Scientist: The target is a bacterial restriction endonuclease: MNELQELASLIKQRNQIDSLISVIINRPAIIGHTGEYIASRIFGIRLAESASHKGIDGYFTDGSLQGRSVNIKWYTKKTGLLDINPDCLPDYFLVMTGGKGSAVSSKGKTLPWCIKHVYLFDAAELVNELAARGVGIGIATSVKKDMWEQAEIYPVQRNRLFEVNEEMARQLRLFDF

The starting minibinder is: MTSEEKREEGKKLAKDYAKNPESLSQFASIIFGSEEEFNKQFQWFKEDEPDYSIKQFMVEALGDEEFDEDDILQ

In silico complex, binder last:
């Protein structure tokens, strides 16, 4: 089989897999939609209408955060940068990440969609702390290591904004490849 | 500009920054709001990782999986 024939076969398989994922999540199978679905089912979030682009992906459905809004992010690697829209702040950012990555050339390698860490930021507190440190917010916002550590809820429960129980942890481990 | 328009323009500017000094200044203005903000945030990463490069910072700031350091001209 030549390389073009092999590539065509792999693309067919990928299209079939993406179609199956899209049936599960009822949206096109891109990382953002898939991450929103995973977070909604694990953390109890009712997703907002897909036409909403106001920085709010959903609302917590129970617990101490019930009714609070959330923006859900899934990054294939943790780089320390967040996309924050100051004009459309939710109550919380829920951020799922893969492992620590590097921007040094990765040609020939695709980063897997995996969940290694989950962080929950109180958005107002995050913005206030960034302002106190003199950091501008926008599509590329630097968040220092200590701020990420304070926000972590999985695999280590470092903040108390949201308790990750054993069932949630078990479900998260399904995506920890 | 929308976030997507900023990212597209940022990619163009990052591609030839080494050969065009104005490209870096314009990238900083579009993506970070100013050269001052760009430099400040870049230094935050260098404090923890002395080998962290300006190419790496630009790539990570763009947040596009299809754009990497190999896309930046020498």
């Amino acid at each position: 089989m030549n390389e073009l024939q092999e590539l065509a076969s792999l693309i067919k398989q990928r299209n079939q897999i993406d179609s199956l994922i899209s049936v599960i999540i009822n949206r096109p199978a891109i990382i953002g939609h898939t991450g929103e679905y995973i977070a909604s089912r694990i953390f109890g979030i009712r997703l907002a209408e897909s036409a909403s682009h106001k920085g709010i992906d959903g609302y917590f459905t129970d617990g101490s955060l019930q009714g609070r809004s959330v923006n859900i992010k899934w990054y294939t690697k943790k780089t320390g940068l967040l996309d924050i829209n100051p004009d459309c702040l939710p109550d919380y950012f829920l951020v799922m990440t893969g492992g620590k990555g590097s921007a040094v050339s990765s040609k020939g390698k695709t980063l897997p969609w995996c969940i290694k860490h989950v962080y929950l930021f109180d958005a107002a507190e995050l913005v206030n702390e960034l302002a106190a440190r003199g950091v501008g917010i926008g599509i590329a916002t630097s968040v220092k290591k200590d701020m990420w550590e304070q926000a972590e809820i999985y695999p280590v429960q470092r903040n108390r904004l949201f308790e990750v129980n054993e069932e949630m942890a078990r479900q998260l481990r399904l995506f920890d490849f | 500009m929308t976030s997507e328009e900023k990212r597209e323009e940022g990619k163009k500017l990052a591609k030839d920054y080494a050969k065009n000094p104005e490209s870096l200044s314009q990238f900083a203005s579009i993506i970070f709001g100013s050269e001052e903000e760009f430099n400040k945030q870049f230094q935050w990463f260098k404090e923890d990782e002395p080998d962290y490069s300006i190419k790496q910072f630009m790539v990570e700031a763009l947040g596009d999986e299809e754009f990497d350091e190999d896309d930046i001209l020498q």

Colleague: Every structure here, and every gain, loss or unchanged result, is a computational estimate rather than a measurement.

Scientist: What does valine in place of Ala61 do in the binder's fourth helix?

Colleague: It is predicted to bind worse. Alanine grazes the target's Leu81, Ile139 and Ala140, while the valine variant has no reliable placement. A branched side chain may be too bulky here.

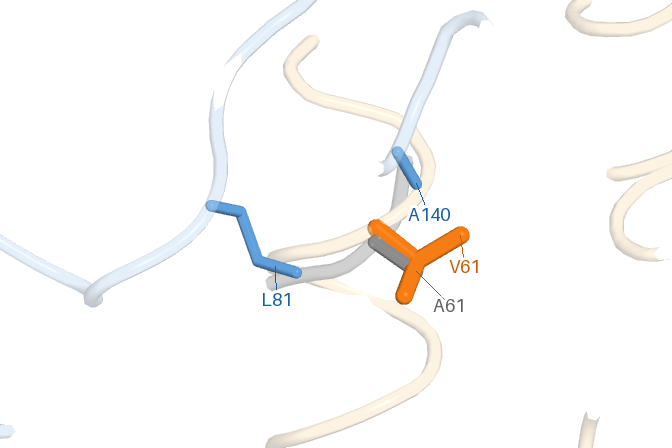
Valine (orange) in place of Ala61 (gray), with target Leu81 and Ala140 (blue). Here and below, any dashes link polar atoms that lie close in one sampled model; only those that persist from model to model count as bonds in the text.

Scientist: And glutamate in place of Arg7, methionine of Trp44, leucine of Val59 and histidine of Glu60?

Colleague: The prediction hardly moves, so the parent sequence stays. The first helix loses Arg7's salt bridge to target Asp83. Methionine keeps part of tryptophan's packing, histidine adds contact with target Lys77, and position 59 remains unengaged.

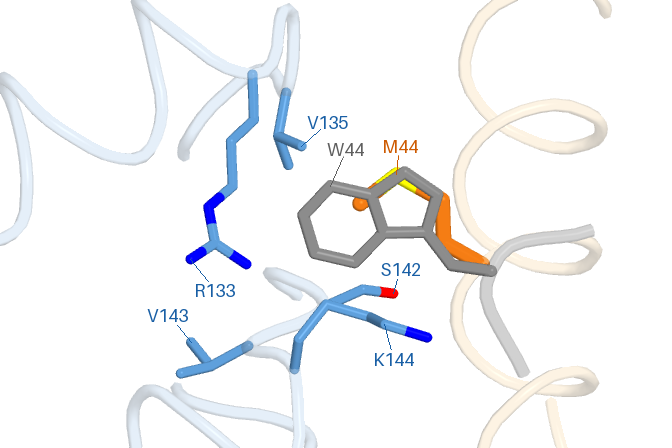
Methionine in place of Trp44, with target Arg133, Val135 and Lys144.

Scientist: What about methionine in place of Gln41, tyrosine of Phe45, asparagine of Glu47 and glutamine of Glu65?

Colleague: That variant comes out far behind in the prediction, with no dependable bound structure. In the third helix, Gln41 hydrogen-bonds to target Gly136 and Ser142, which methionine's side chain cannot replicate, though any of the substitutions could contribute.

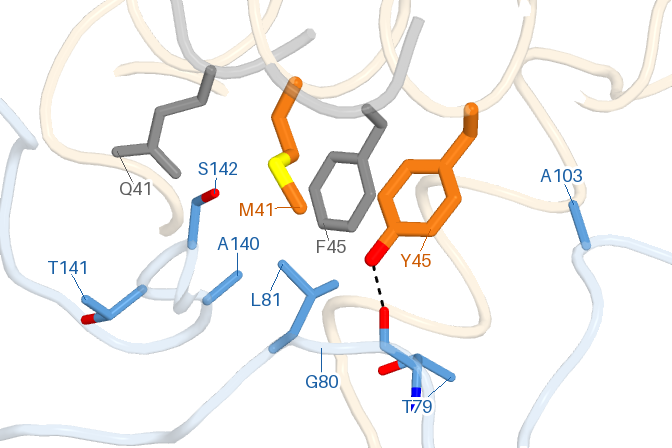
Methionine in place of Gln41 and tyrosine of Phe45, with target Leu81 and Ser142.

Scientist: Methionine in place of Phe32, lysine of Glu49, glycine of Gln56 and tyrosine of Asp68?

Colleague: Expected binding is about the same, and none is kept. Methionine still rests against target Ala140. The salt bridges from Glu49 and Asp48 to target Lys100 and Lys144 disappear, perhaps offset by new packing against target Gly136 and Val104.

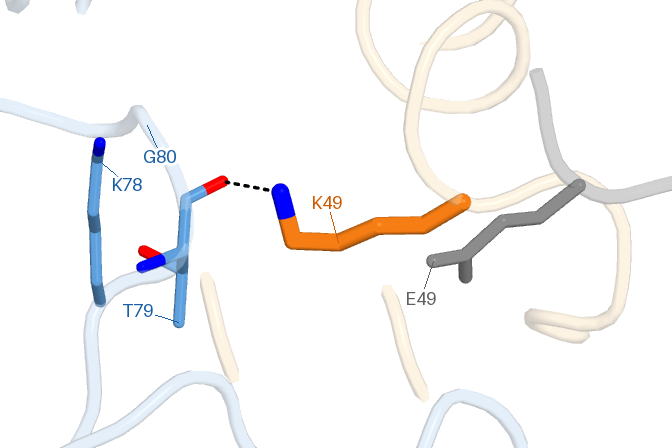
Lysine in place of Glu49, overlaid in the new pose, with target Lys78 and Thr79.

Scientist: What happens with valine in place of Trp44?

Colleague: It is predicted to bind far better and becomes the parent sequence. This third-helix position gives up contact with target Arg133 and Val135 but still meets Ser142 and Lys144. The binder's Gln41 gains a backbone hydrogen bond to target Ser142, suggesting that a compact side chain lets the helix settle better.

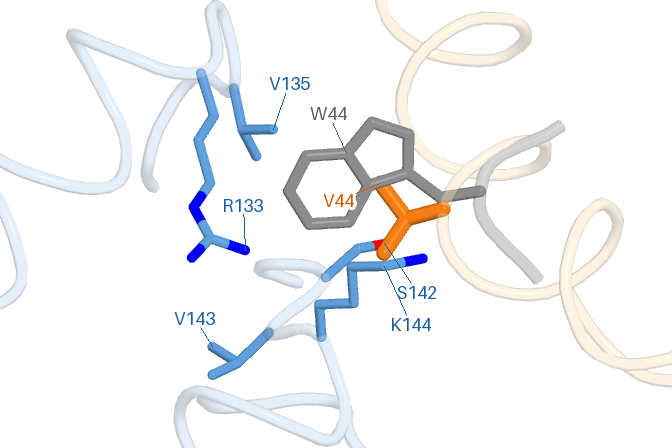
Valine in place of Trp44, with target Arg133, Val135, Ser142 and Lys144.

Scientist: Then tyrosine in place of both Glu37 and Val44, aspartate of Glu47 and glutamine of Glu65?

Colleague: This underperforms heavily in silico and cannot be placed with confidence. The parent's Glu37 and Glu65 hydrogen-bond to target Gly136 and Thr76. Disturbing those bonds, or returning a large ring to position 44, might be responsible.

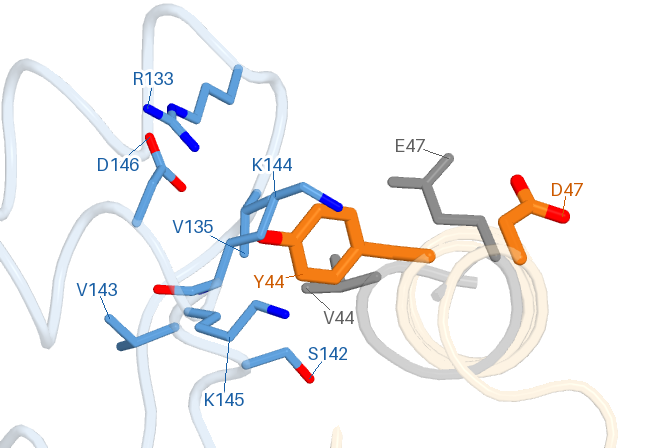
Tyrosine in place of Val44 and aspartate of Glu47, overlaid on the parent's pose, with target Ser142 and Lys144.

Scientist: How about glutamate in place of Lys40, serine of both Val44 and Asp70, and aspartate of Glu65?

Colleague: It is expected to be a much weaker binder. Ser44 hydrogen-bonds to target Lys144, but positions 40, 65 and 70 lose their bonds to target Gly134, Thr76 and Ser105. Gln41 also lets go of target Val135 and Gly136, suggesting a widespread loosening.

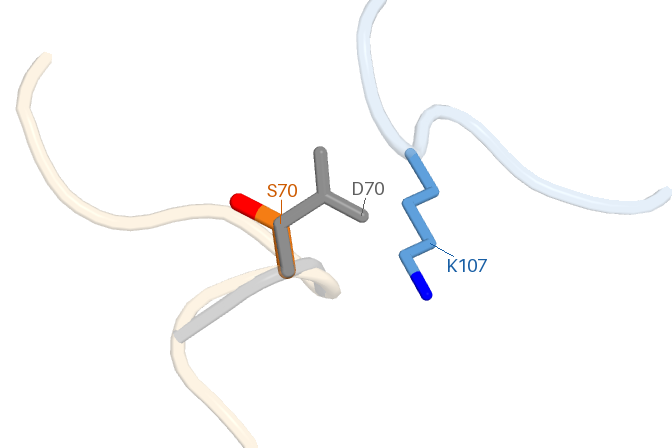
Serine in place of Asp70, overlaid in the new pose, with target Lys107.

Scientist: And alanine in place of Ser3, aspartate of both Glu47 and Glu65, and threonine of Asp68?

Colleague: This variant comes out ahead in the prediction and is the new parent sequence. In the binder's tail, Asp65 preserves the hydrogen bond to target Thr76. Yet position 47's salt bridge to target Lys144 goes, as do bonds to target Ser105 and Ser106, so the contacts don't explain the gain.

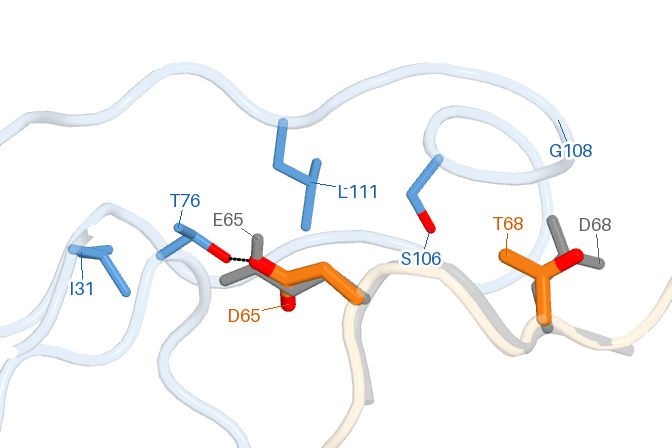
Aspartate in place of Glu65 and threonine of Asp68, with target Thr76 and Ser106.

Scientist: Tyrosine in place of both Ile31 and Phe45, serine of Glu37 and leucine of Lys40?

Colleague: They are predicted to bind far worse, leaving the pose uncertain. The parent's Ile31 and Phe45 lie against target Ile139 and Leu81, while Glu37 and Lys40 hydrogen-bond to the target's backbone. Serine may not reach that far, and leucine's side chain cannot hydrogen-bond.

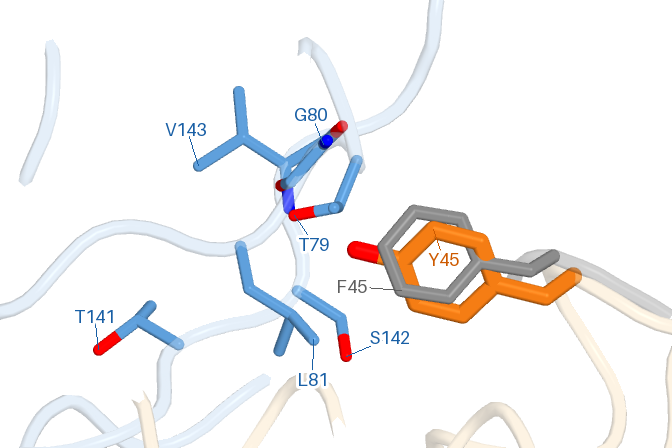
Tyrosine in place of Phe45, overlaid on the parent's pose, with target Gly80, Leu81 and Ser142.

Scientist: What about tyrosine in place of both Arg7 and Gln56, methionine of Phe57 and proline of Asp65?

Colleague: In silico it underperforms by a wide margin, with no trustworthy complex. Tyrosine cannot replace Arg7's salt bridge to target Asp83, nor proline the polar side chain facing target Thr76. Phe57's packing against target Leu81 may suffer too.

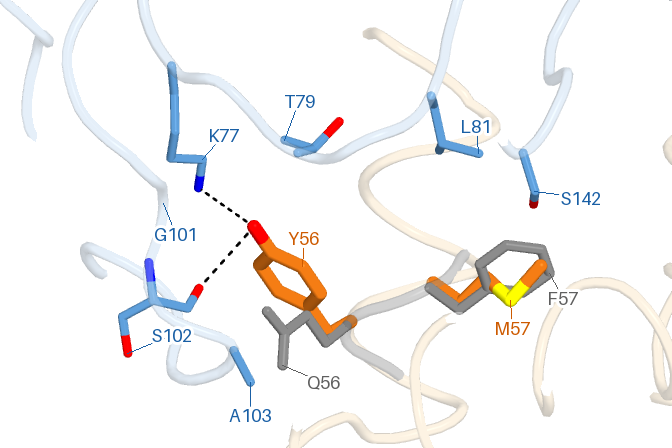
Tyrosine in place of Gln56 and methionine of Phe57, with target Leu81 and Ala103.

Scientist: Lysine in place of Ser25, leucine of both Phe45 and Glu69, and aspartate of Glu49?

Colleague: The prediction is roughly level, so the parent stands. Leu45 keeps phenylalanine's contacts. The shorter Asp49 loses the salt bridge to target Lys100, while Leu69 picks up target Val104 and Ser105, possibly compensating.

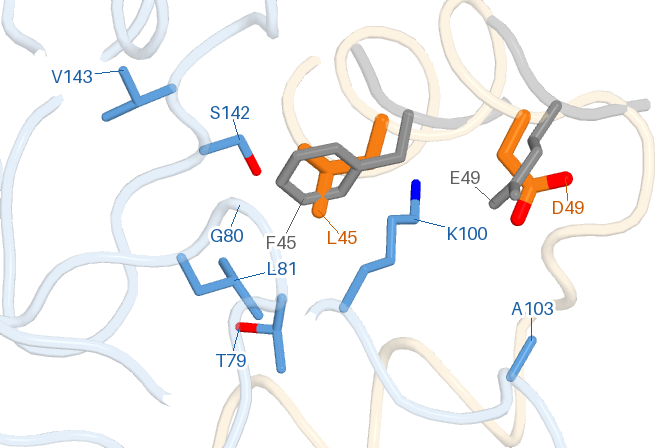
Leucine in place of Phe45 and aspartate of Glu49, with target Leu81 and Lys100.

Scientist: What does tryptophan in place of Asp48 do in the third helix?

Colleague: A weaker binder is expected. Tryptophan reaches a broad patch including target Lys78, Lys145 and Trp148, but sacrifices the salt bridge to Lys144. The binder's Phe45 also leaves target Gly80 and Ser142, so the new contacts may displace more useful ones.

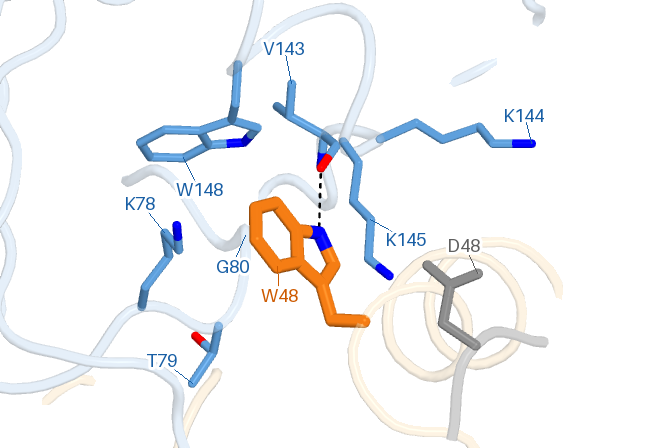
Tryptophan in place of Asp48, overlaid in the new pose, with target Lys78, Lys144 and Trp148.

Scientist: And leucine in place of Ile31, methionine of Phe45, serine of Asp48 and aspartate of Glu60?

Colleague: That set falls far behind in the prediction. Positions 31, 45 and 60 keep their partners, but serine forfeits the salt bridge to target Lys144, and Asp70 leaves target Lys107 and Gly108. The charge at 48 may matter, although this variant doesn't isolate it.

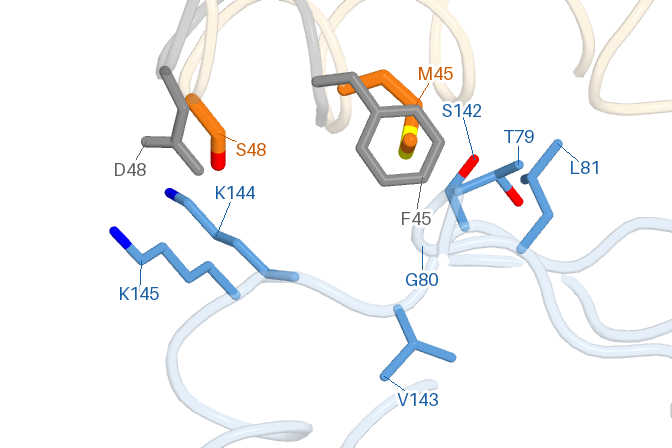
Methionine in place of Phe45 and serine of Asp48, with target Leu81 and Lys144.

Scientist: What about leucine in place of Phe45 alone?

Colleague: It is predicted to bind about equally well and isn't adopted. Both side chains nestle against target Gly80, Leu81 and Ser142, so an aromatic ring seems unnecessary.

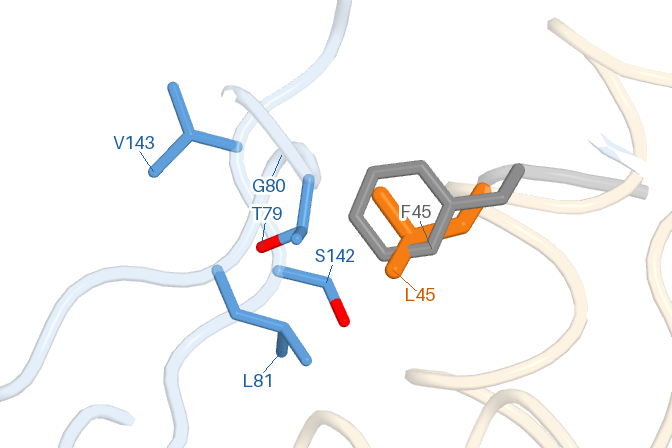
Leucine in place of Phe45, with target Gly80, Leu81 and Ser142.

Scientist: And threonine in place of Phe45?

Colleague: That is expected to be a far weaker binder, with no convincing placement. Threonine is probably too small and polar to cover the patch around target Leu81.

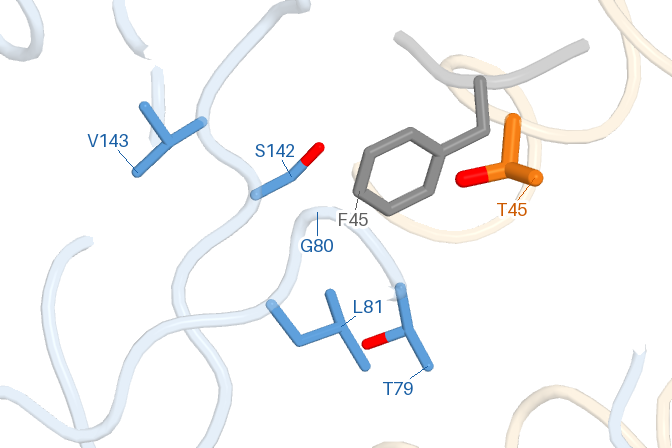
Threonine in place of Phe45, with target Gly80, Leu81 and Ser142.

Scientist: Which design is best overall?

Colleague: The one with valine in place of Trp44, alanine of Ser3, aspartate of both Glu47 and Glu65, and threonine of Asp68. Its interface is confidently modelled, and it is predicted to bind far better than the start: MTAEEKREEGKKLAKDYAKNPESLSQFASIIFGSEEEFNKQFQVFKDDEPDYSIKQFMVEALGDDEFTEDDILQ

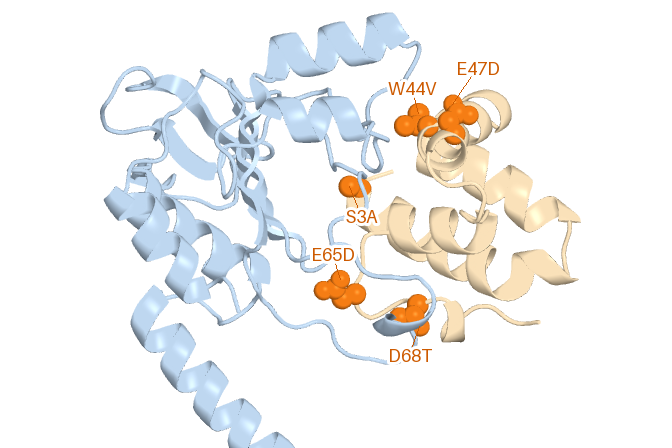
The final complex, with the target pale blue, the binder pale orange and substituted side chains as orange spheres.

Scientist: So what does this target want from a binder?

Colleague: The predictions favor a third helix with compact valine at 44, a sizeable hydrophobe such as phenylalanine or leucine at 45, and Glu37, Lys40 and Gln41 hydrogen-bonding to the target's backbone. The binder's Ile31, Phe32 and Phe57 add nonpolar packing. Its acids at 48, 49 and 60 meet target lysines, Arg7 pairs with target Asp83, and either acid at 65 can reach target Thr76, though most of these roles aren't tested singly and some salt bridges appear dispensable.

The predictions most directly disfavor valine at 61, threonine at 45 and tryptophan at 44 or 48. Here a close fit seems to count for more than a bigger side chain touching more of the target.